The nanobody in this study covered a patch on an RND transporter protein from Pseudomonadota: a loop of leucine, methionine and glycine, along with methionines on the adjoining strand. It was a largely nonpolar surface, with backbone left exposed at the glycines.

Target sequence: MKAINTTLQAAILAAAFLAGAPAMADHDGHGQQAMSVVADTADGEIKKVDKPSGKLTIKHGELKNLGMGAMTMVFRVKDAAMLDKVKAGDKVRFTVENANGAMTVTAIEVAK

Starting nanobody: EVQLVESGGGLVQAGGSLRLSCVASGITPYIFNGAWYRQPPGNERDWVATILGDSTYYADSVKGRFTVSRDNAKNTLYLQMNSLEPEDTATYYCWDRLFSIWGQGTLVTVSS

The predicted pose of the binder on its target:
């Protein structure tokens, strides 16, 4: 005995977030979304300075614009002079930009 | 208009596996840079995993158990969840960085 079945998947519910849970909606202006540079700022602690490679290892707080929580990761620096401003153990506030997955620190300052 | 549609949630026993999918519709194939978040019942939304370009990043609580990936030809972001624990019970949301939009969420329940 053979049943002939045609099965179509039903549409998925397109529900907004529940009340009291704000949506993480950033700018929705289409022309202004054409800019490729998104700056994000976080606090962190310098774990390593790698001057030959031009890199910093930073234990950082949330990077909301990049969709990333707190973690420790390696960043390139935009200006090699930034590597002379910090040392392992320093608490910092820094700005990062993402270009096609590449993470670059564009500003950094030591916090007290 | 771009929309994110999530699927793959459900009830699973502790130690089991699930794969979540998040399909971006209303757009031609593109490089899906995005993230997964989860909101446990009665708790704040927590970051889970992020994919930016060729790089992946994970919250400590899921590292080694979860894998984020994508298929750009299908405009789909995936979250492979292995070795699931009851603490992984949450509504899982995908987020797209380019459009700054969220999916509707898919519920994952991990029973003991």
């Amino acid at each position: 005995m053979k049943a002939i079945n045609t099965t179509l998947q039903a549409a998925i519910l397109a529900a907004a977030f529940l009340a009291g849970a704000p949506a993480m909606a950033d700018h929705d202006g289409h022309g202004q979304q054409a800019m490729s540079v998104v700056a994000d700022t976080a606090d962190g602690e310098i774990k390593k300075v790698d001057k030959p490679s031009g890199k910093l290892t930073i234990k950082h707080g949330e990077l909301k614009n990049l969709g990333m929580g707190a973690m420790t990761m390696v960043f390139r620096v935009k200006d090699a002079a930034m590597l002379d401003k910090v040392k392992a153990g320093d608490k910092v506030r820094f700005t990062v930009e993402n270009a096609n997955g590449a993470m670059t620190v564009t500003a950094i300052e030591v916090a007290k | 208009e771009v929309q994110l549609v999530e699927s793959g949630g459900g009830l699973v026993q502790a130690g089991g596996s699930l794969r979540l999918s998040c399909v971006a519709s209303g757009i031609t194939p593109y490089i899906f840079n995005g993230a997964w978040y989860r909101q446990p019942p009665g708790n704040e939304r927590d970051w889970v995993a992020t994919i930016l370009g060729d790089s992946t990043y994970y919250a400590d609580s899921v590292k080694g158990r979860f894998t984020v990936s994508r298929d750009n030809a299908k405009n789909t972001l995936y979250l492979q969840m292995n070795s699931l624990e009851p603490e992984d019970t949450a509504t899982y949301y995908c987020w797209d960085r380019l459009f700054s939009i969220w999916g509707q969420g898919t519920l994952v329940t991990v029973s003991s």

Residues are numbered sequentially along each chain, not by an antibody scheme. All structures and outcomes were computed rather than measured, with each mutation judged by how a predicted interface responded. Every design was built on the best so far, the current lead, and compared with it. All mutations were in the nanobody.

## Design 1: position 50

The first mutation was threonine 50 to asparagine, in CDR2, where the threonine hydrogen-bonded to the backbone of the target's Gly67. It was computed to be strongly unfavorable, and no reliable binding arrangement emerged. Asparagine can form hydrogen bonds too, but its longer side chain probably put the donor in the wrong place.

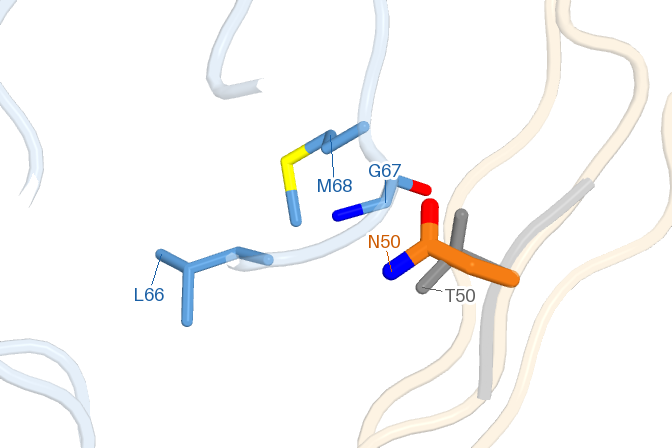
Threonine 50 to asparagine near the target's Leu66, Gly67 and Met68, with the old side chain gray, the new one orange and target residues blue. Here and below, any dashes link polar atoms that lie close in one sampled model; only those that persist from model to model count as bonds in the text.

## Design 2: position 50

Threonine 50 to alanine removed the hydroxyl that bonded to the target's Gly67. The calculation heavily disfavored it and could not place the nanobody with confidence. Alanine should fit easily, so the missing hydrogen bond was a likelier cause than crowding.

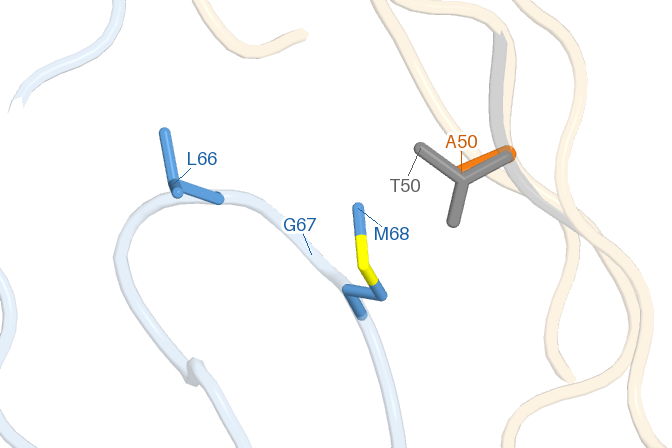
Threonine 50 to alanine beside the target's Leu66, Gly67 and Met68.

## Design 3: position 100

Serine 100 to lysine changed a CDR3 residue that had no consistent contact with the target. This was predicted to stabilize the complex, and the design became the current lead. Lys100 grazed the target's Asn65, and the nanobody shifted so that its Ser55 hydrogen-bonded to the target's Gly101 backbone. Lysine's reach may have helped, directly or through that shift.

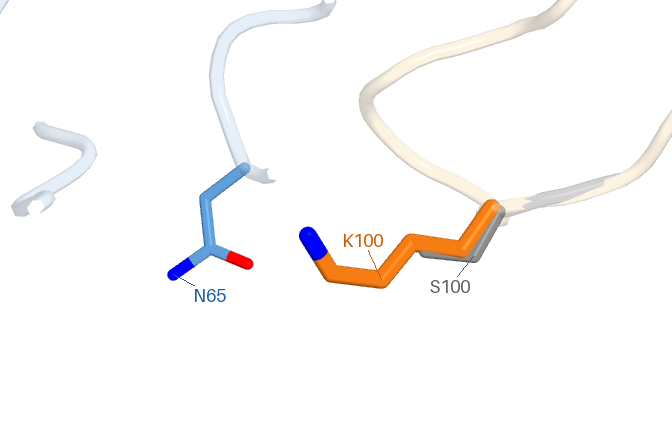
Serine 100 to lysine, with the target's Asn65.

## Design 4: positions 52, 55 and 98

This design combined leucine 52 to isoleucine, serine 55 to glycine and leucine 98 to phenylalanine. Leu52 had rested against the target's Leu66 and Asn98, Ser55 had bonded to its Gly101, and Leu98 had brushed its Gln32.

The set was computed to be unfavorable. Ile52 kept only Leu66, Gly55 lost the hydrogen bond, and Phe98 still just brushed Gln32. The nanobody's Trp95 also slipped off Leu66. These losses plausibly added up, though no single mutation could be blamed.

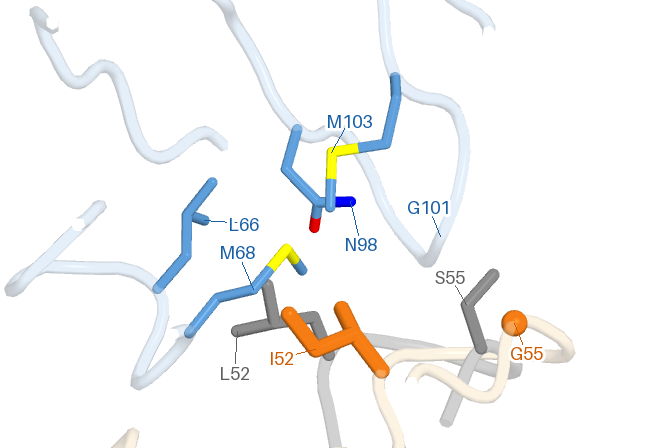
Leucine 52 to isoleucine and serine 55 to glycine, near the target's Leu66, Asn98 and Gly101.

## Design 5: positions 50, 53 and 98

Threonine 50 to glycine came with glycine 53 to alanine and leucine 98 to aspartate. Thr50 had bonded to the target's Gly67, while Gly53 had lightly touched its Asn100 and Gly101, and Leu98 its Gln32. Together they were predicted to destabilize the complex severely, leaving no dependable pose. Given the earlier results, losing Thr50 may have been enough.

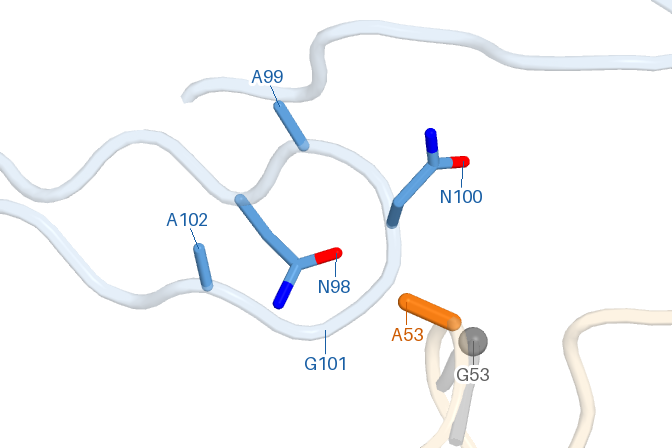
Glycine 53 to alanine beside the target's Asn98 through Ala102.

## Design 6: position 97

Arginine 97 to threonine shortened a CDR3 side chain that lay against the target's Val38. The calculation favored it, making this the current lead.

Thr97 settled against the target's Leu66. As the nanobody moved, its Tyr37 met Gly67, and its Trp95 traded packing on Leu66 and Gly67 for a hydrogen bond to the Asn65 backbone. The bond from Ser55 to the target's Gly101 disappeared. A compact, branched side chain seemed to suit the nonpolar Leu66 better than a long, charged one.

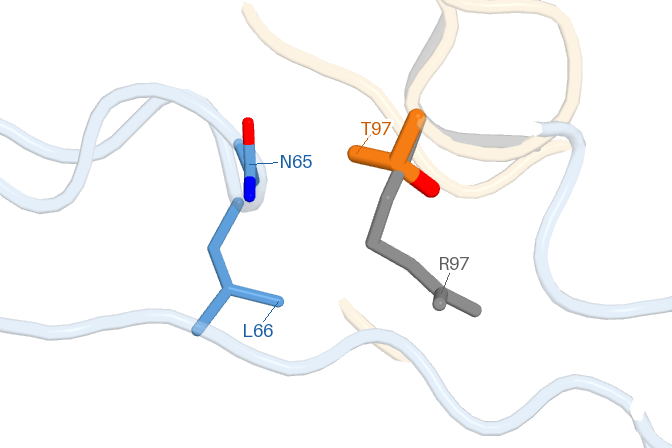
Arginine 97 to threonine, with the target's Asn65 and Leu66.

## Design 7: positions 30, 97 and 100

Tyrosine 30 to arginine accompanied two reversions, threonine 97 to arginine and lysine 100 to serine. Tyr30 had no regular contact, whereas Thr97 sat against the target's Leu66 and Lys100 against its Asn65.

The combination was sharply disfavored by the calculation. Arg97 returned to the target's Val38, and neither Arg30 nor Ser100 found a partner. Trp95 regained Gly67 but lost its Asn65 bond, and Ala35 left Gly67. Undoing the earlier gains was the likely cause, although Arg30 may have contributed.

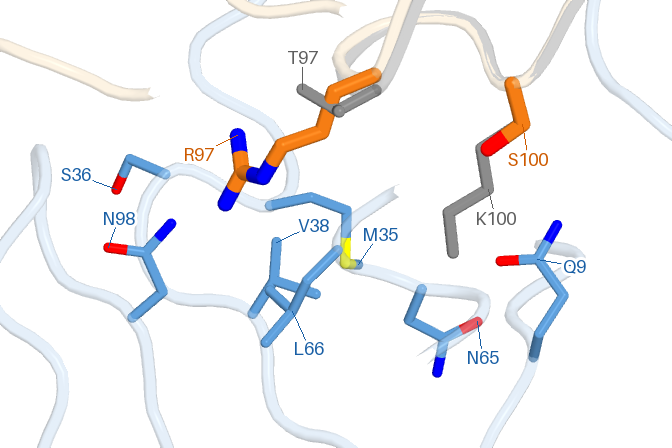
Threonine 97 to arginine and lysine 100 to serine, near the target's Val38, Asn65 and Leu66.

## Design 8: position 50

Threonine 50 to valine swapped the hydroxyl that bonded to the target's Gly67 for a methyl. A large destabilization of the complex was predicted, with no trustworthy pose. Because valine is nearly threonine's shape, this was the clearest sign that the hydroxyl itself mattered.

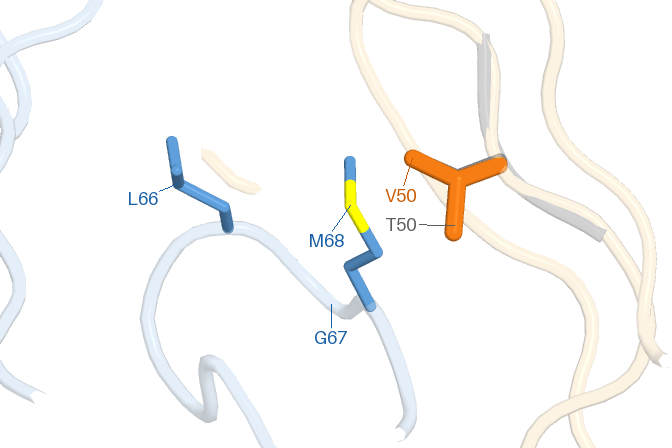
Threonine 50 to valine next to the target's Leu66, Gly67 and Met68.

## Design 9: positions 31, 54 and 101

Isoleucine 31 to histidine, aspartate 54 to glutamate and isoleucine 101 to threonine altered one residue in each CDR, none in steady contact with the target. The result was computed to be unfavorable. The nanobody shifted, but the new residues made no lasting contacts either, so the interface offered no clear explanation.

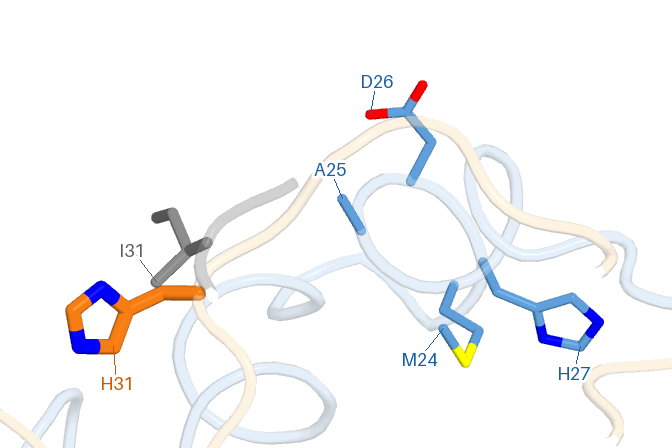
Isoleucine 31 to histidine, with the target's Met24 through His27.

## Design 10: position 95

Tryptophan 95 to methionine replaced the CDR3 residue that hydrogen-bonded to the target's Asn65 backbone. The calculation strongly disfavored it. Met95 only skimmed the target's Lys64 and Gly67, and new packing between Thr50 and Gly67 did not compensate. Methionine lacks both the broad ring and its NH donor, and either could have mattered.

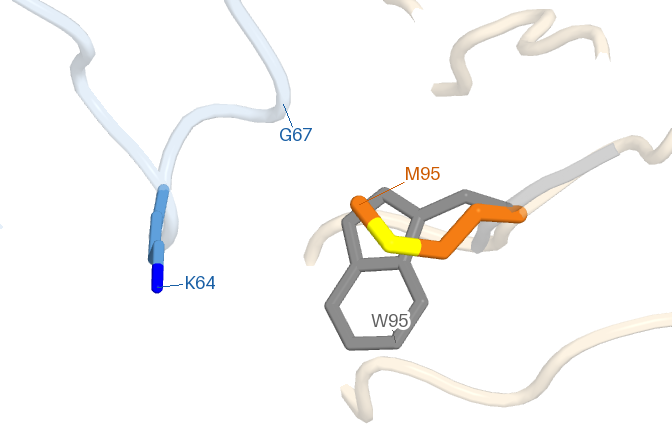
Tryptophan 95 to methionine, with the target's Lys64 and Gly67.

## Design 11: position 100

Lysine 100 to valine changed the side chain lying along the target's Asn65. This was computed to be highly unfavorable, and no convincing complex formed. Like serine, valine is short and uncharged, which suggested that lysine's length or charge was useful here.

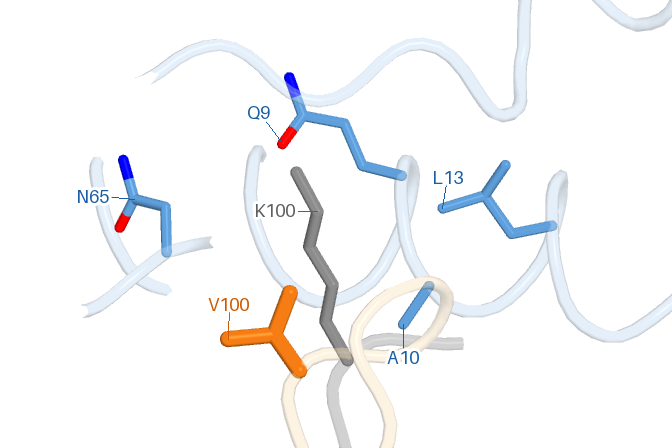
Lysine 100 to valine near the target's Gln9, Ala10, Leu13 and Asn65.

## Design 12: position 99

Phenylalanine 99 to histidine affected a CDR3 residue with no stable target contact. The calculation was essentially indifferent, and the current lead stayed. Although the pose moved, His99 found no partner either, so the ring's polarity apparently mattered little.

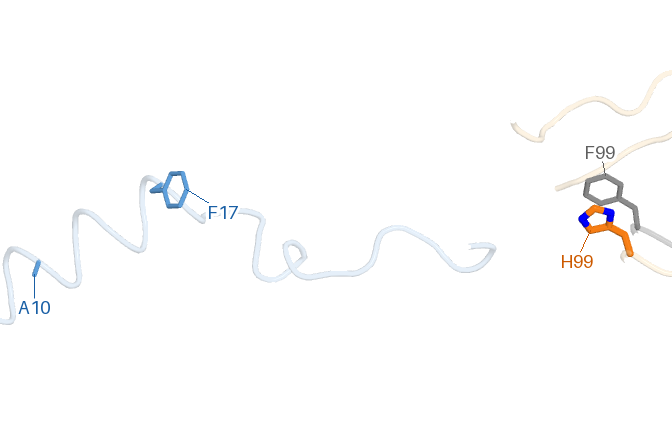
Phenylalanine 99 to histidine, with the target's Ala10 and Phe17.

## Design 13: position 35

Alanine 35 to aspartate replaced a CDR1 methyl group that nestled against the target's Gly67. It was predicted to destabilize the complex greatly, and the binding arrangement became uncertain. A larger, charged group was probably hard to bury against the loop's backbone.

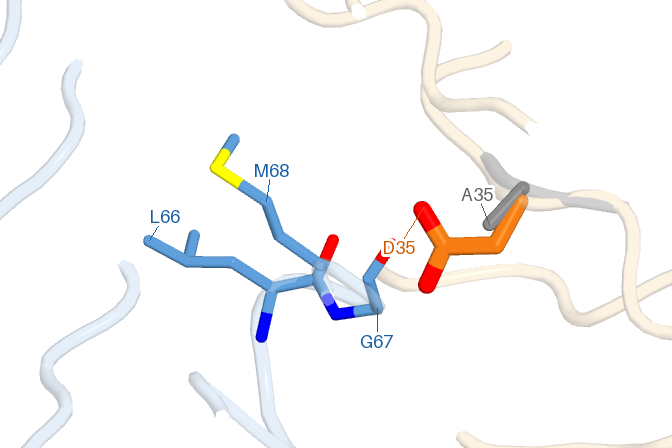
Alanine 35 to aspartate beside the target's Leu66, Gly67 and Met68.

## Design 14: position 95

Tryptophan 95 to histidine put a smaller ring in place of the one bonded to the target's Asn65. The mutation was computed to be very unfavorable and gave no reliable pose. Histidine also has a ring NH, so tryptophan's size or the placement of its donor seemed important.

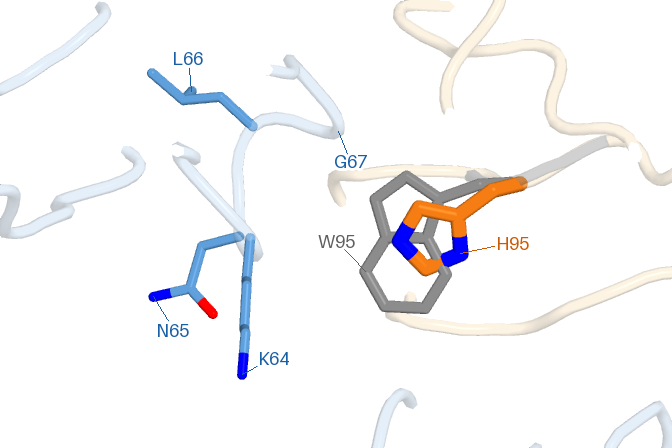
Tryptophan 95 to histidine near the target's Lys64 through Gly67.

## Design 15: position 95

Tryptophan 95 to serine exchanged that same partner of the target's Asn65 for a small polar residue. The calculation disfavored it by a wide margin and found no secure placement. Serine presumably could neither reach the backbone nor fill the vacated space.

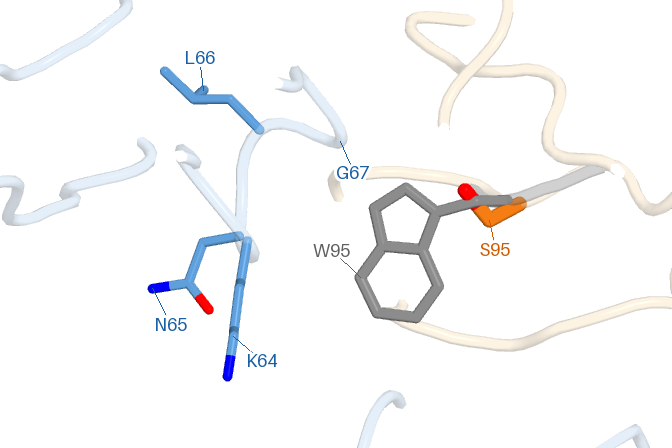
Tryptophan 95 to serine near the target's Lys64 through Gly67.

## Design 16: positions 27, 29 and 55

Isoleucine 27 to aspartate and proline 29 to lysine, in CDR1, were joined by serine 55 to glutamine. Only Ser55 had touched the target, faintly, at Gly101.

The trio was predicted to stabilize the complex and became the current lead. The nanobody shifted, yet Asp27 and Lys29 made no steady contacts and Gln55 still only grazed Gly101. These contacts did not explain the gain, and no one mutation could be credited.

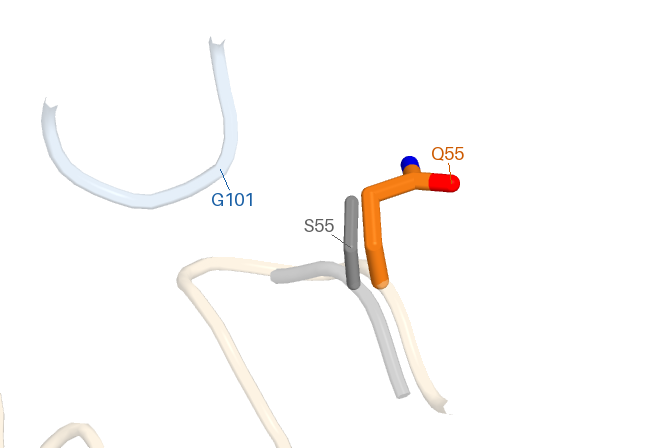
Serine 55 to glutamine, with the target's Gly101.

## Design 17: position 97

Threonine 97 to valine removed the hydroxyl from the residue resting on the target's Leu66. The change was computed to be about neutral and was not kept. Val97 touched both Leu66 and Val38, and Gln55 pressed against the target's Gly101, while Trp95 lost its Asn65 bond. The added packing may have offset that loss. Here, unlike at position 50, threonine's shape seemed to count more than its hydroxyl.

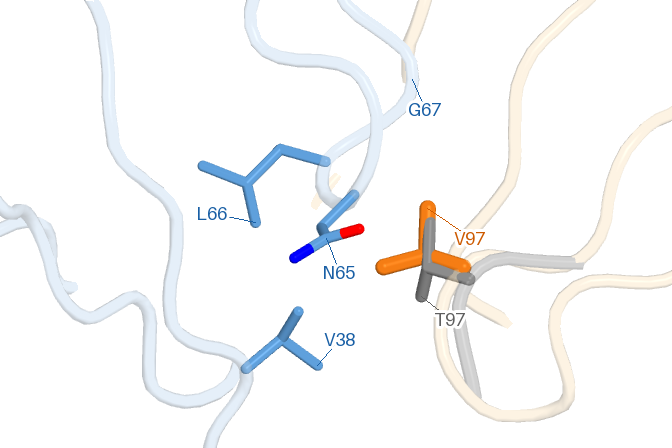
Threonine 97 to valine among the target's Val38, Asn65, Leu66 and Gly67.

## Design 18: position 33

Asparagine 33 to serine shortened a CDR1 residue that hydrogen-bonded to the target's Asn100. The calculation strongly disfavored this. Ser33 made no steady contact, Ile31 came away from Asn100, and Trp95 lost its bond to the target's Asn65. Serine was probably too short to hold this second loop of the target.

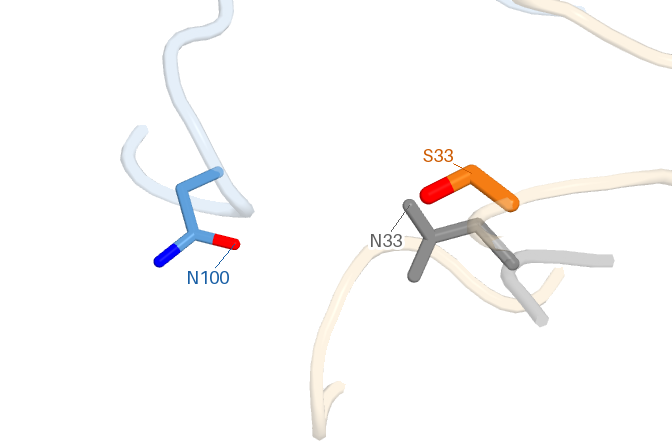
Asparagine 33 to serine, with the target's Asn100.

## Design 19: position 97

Threonine 97 to serine kept the hydroxyl but removed the methyl from the side chain against the target's Leu66. It was predicted to destabilize the complex substantially. Ser97 left Leu66 and only brushed Val38 and Asn65, and Trp95 again lost its hydrogen bond. Together with the valine result, this pointed to branched, nonpolar bulk as the useful feature.

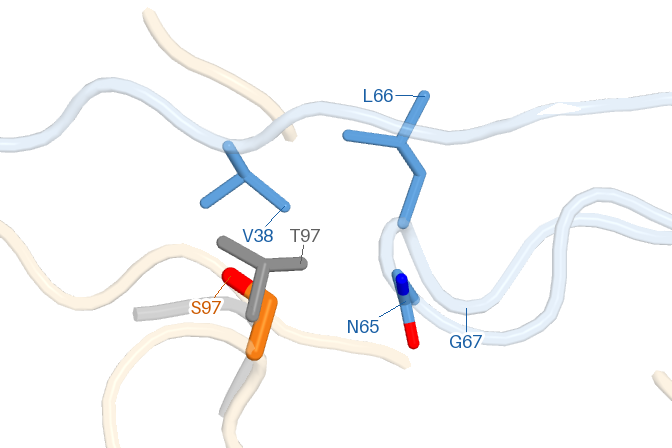
Threonine 97 to serine among the target's Val38, Asn65, Leu66 and Gly67.

## What the predictions favored

Design 16 was the best overall, with a confidently modelled interface that was computed to be far more favorable than the starting one. It carried isoleucine 27 to aspartate, proline 29 to lysine, serine 55 to glutamine, arginine 97 to threonine and serine 100 to lysine.

Final nanobody: EVQLVESGGGLVQAGGSLRLSCVASGDTKYIFNGAWYRQPPGNERDWVATILGDQTYYADSVKGRFTVSRDNAKNTLYLQMNSLEPEDTATYYCWDTLFKIWGQGTLVTVSS

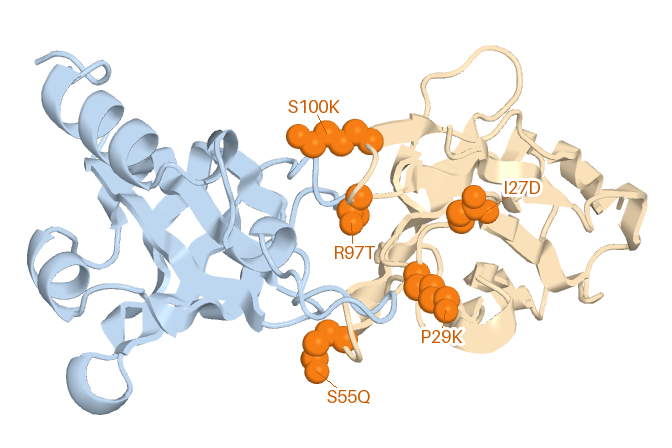
The whole final complex, with the target pale blue, the nanobody pale orange and side chains that differ from the start as orange spheres.

The predictions favored a close grip on the target's loop from Asn65 to Gly69. Around its Gly67, that meant a precisely placed hydroxyl from Thr50 and a small, uncharged Ala35. The nanobody's Tyr37 and Trp47 added backbone hydrogen bonds to the loop, and Tyr57 covered the target's Met68, Met71 and Met73, though these aromatics were never varied.

In CDR3, the calculation preferred a large tryptophan at 95 and a long lysine at 100 beside the target's Asn65, with a compact, branched threonine or valine at 97 against its Leu66. In CDR1, it preferred Asn33 reaching the target's Asn100. On these predictions, the things to avoid were replacing Thr50, putting aspartate at 35, shrinking the side chains at 33, 95 or 100, and using either a long arginine or a small serine at 97.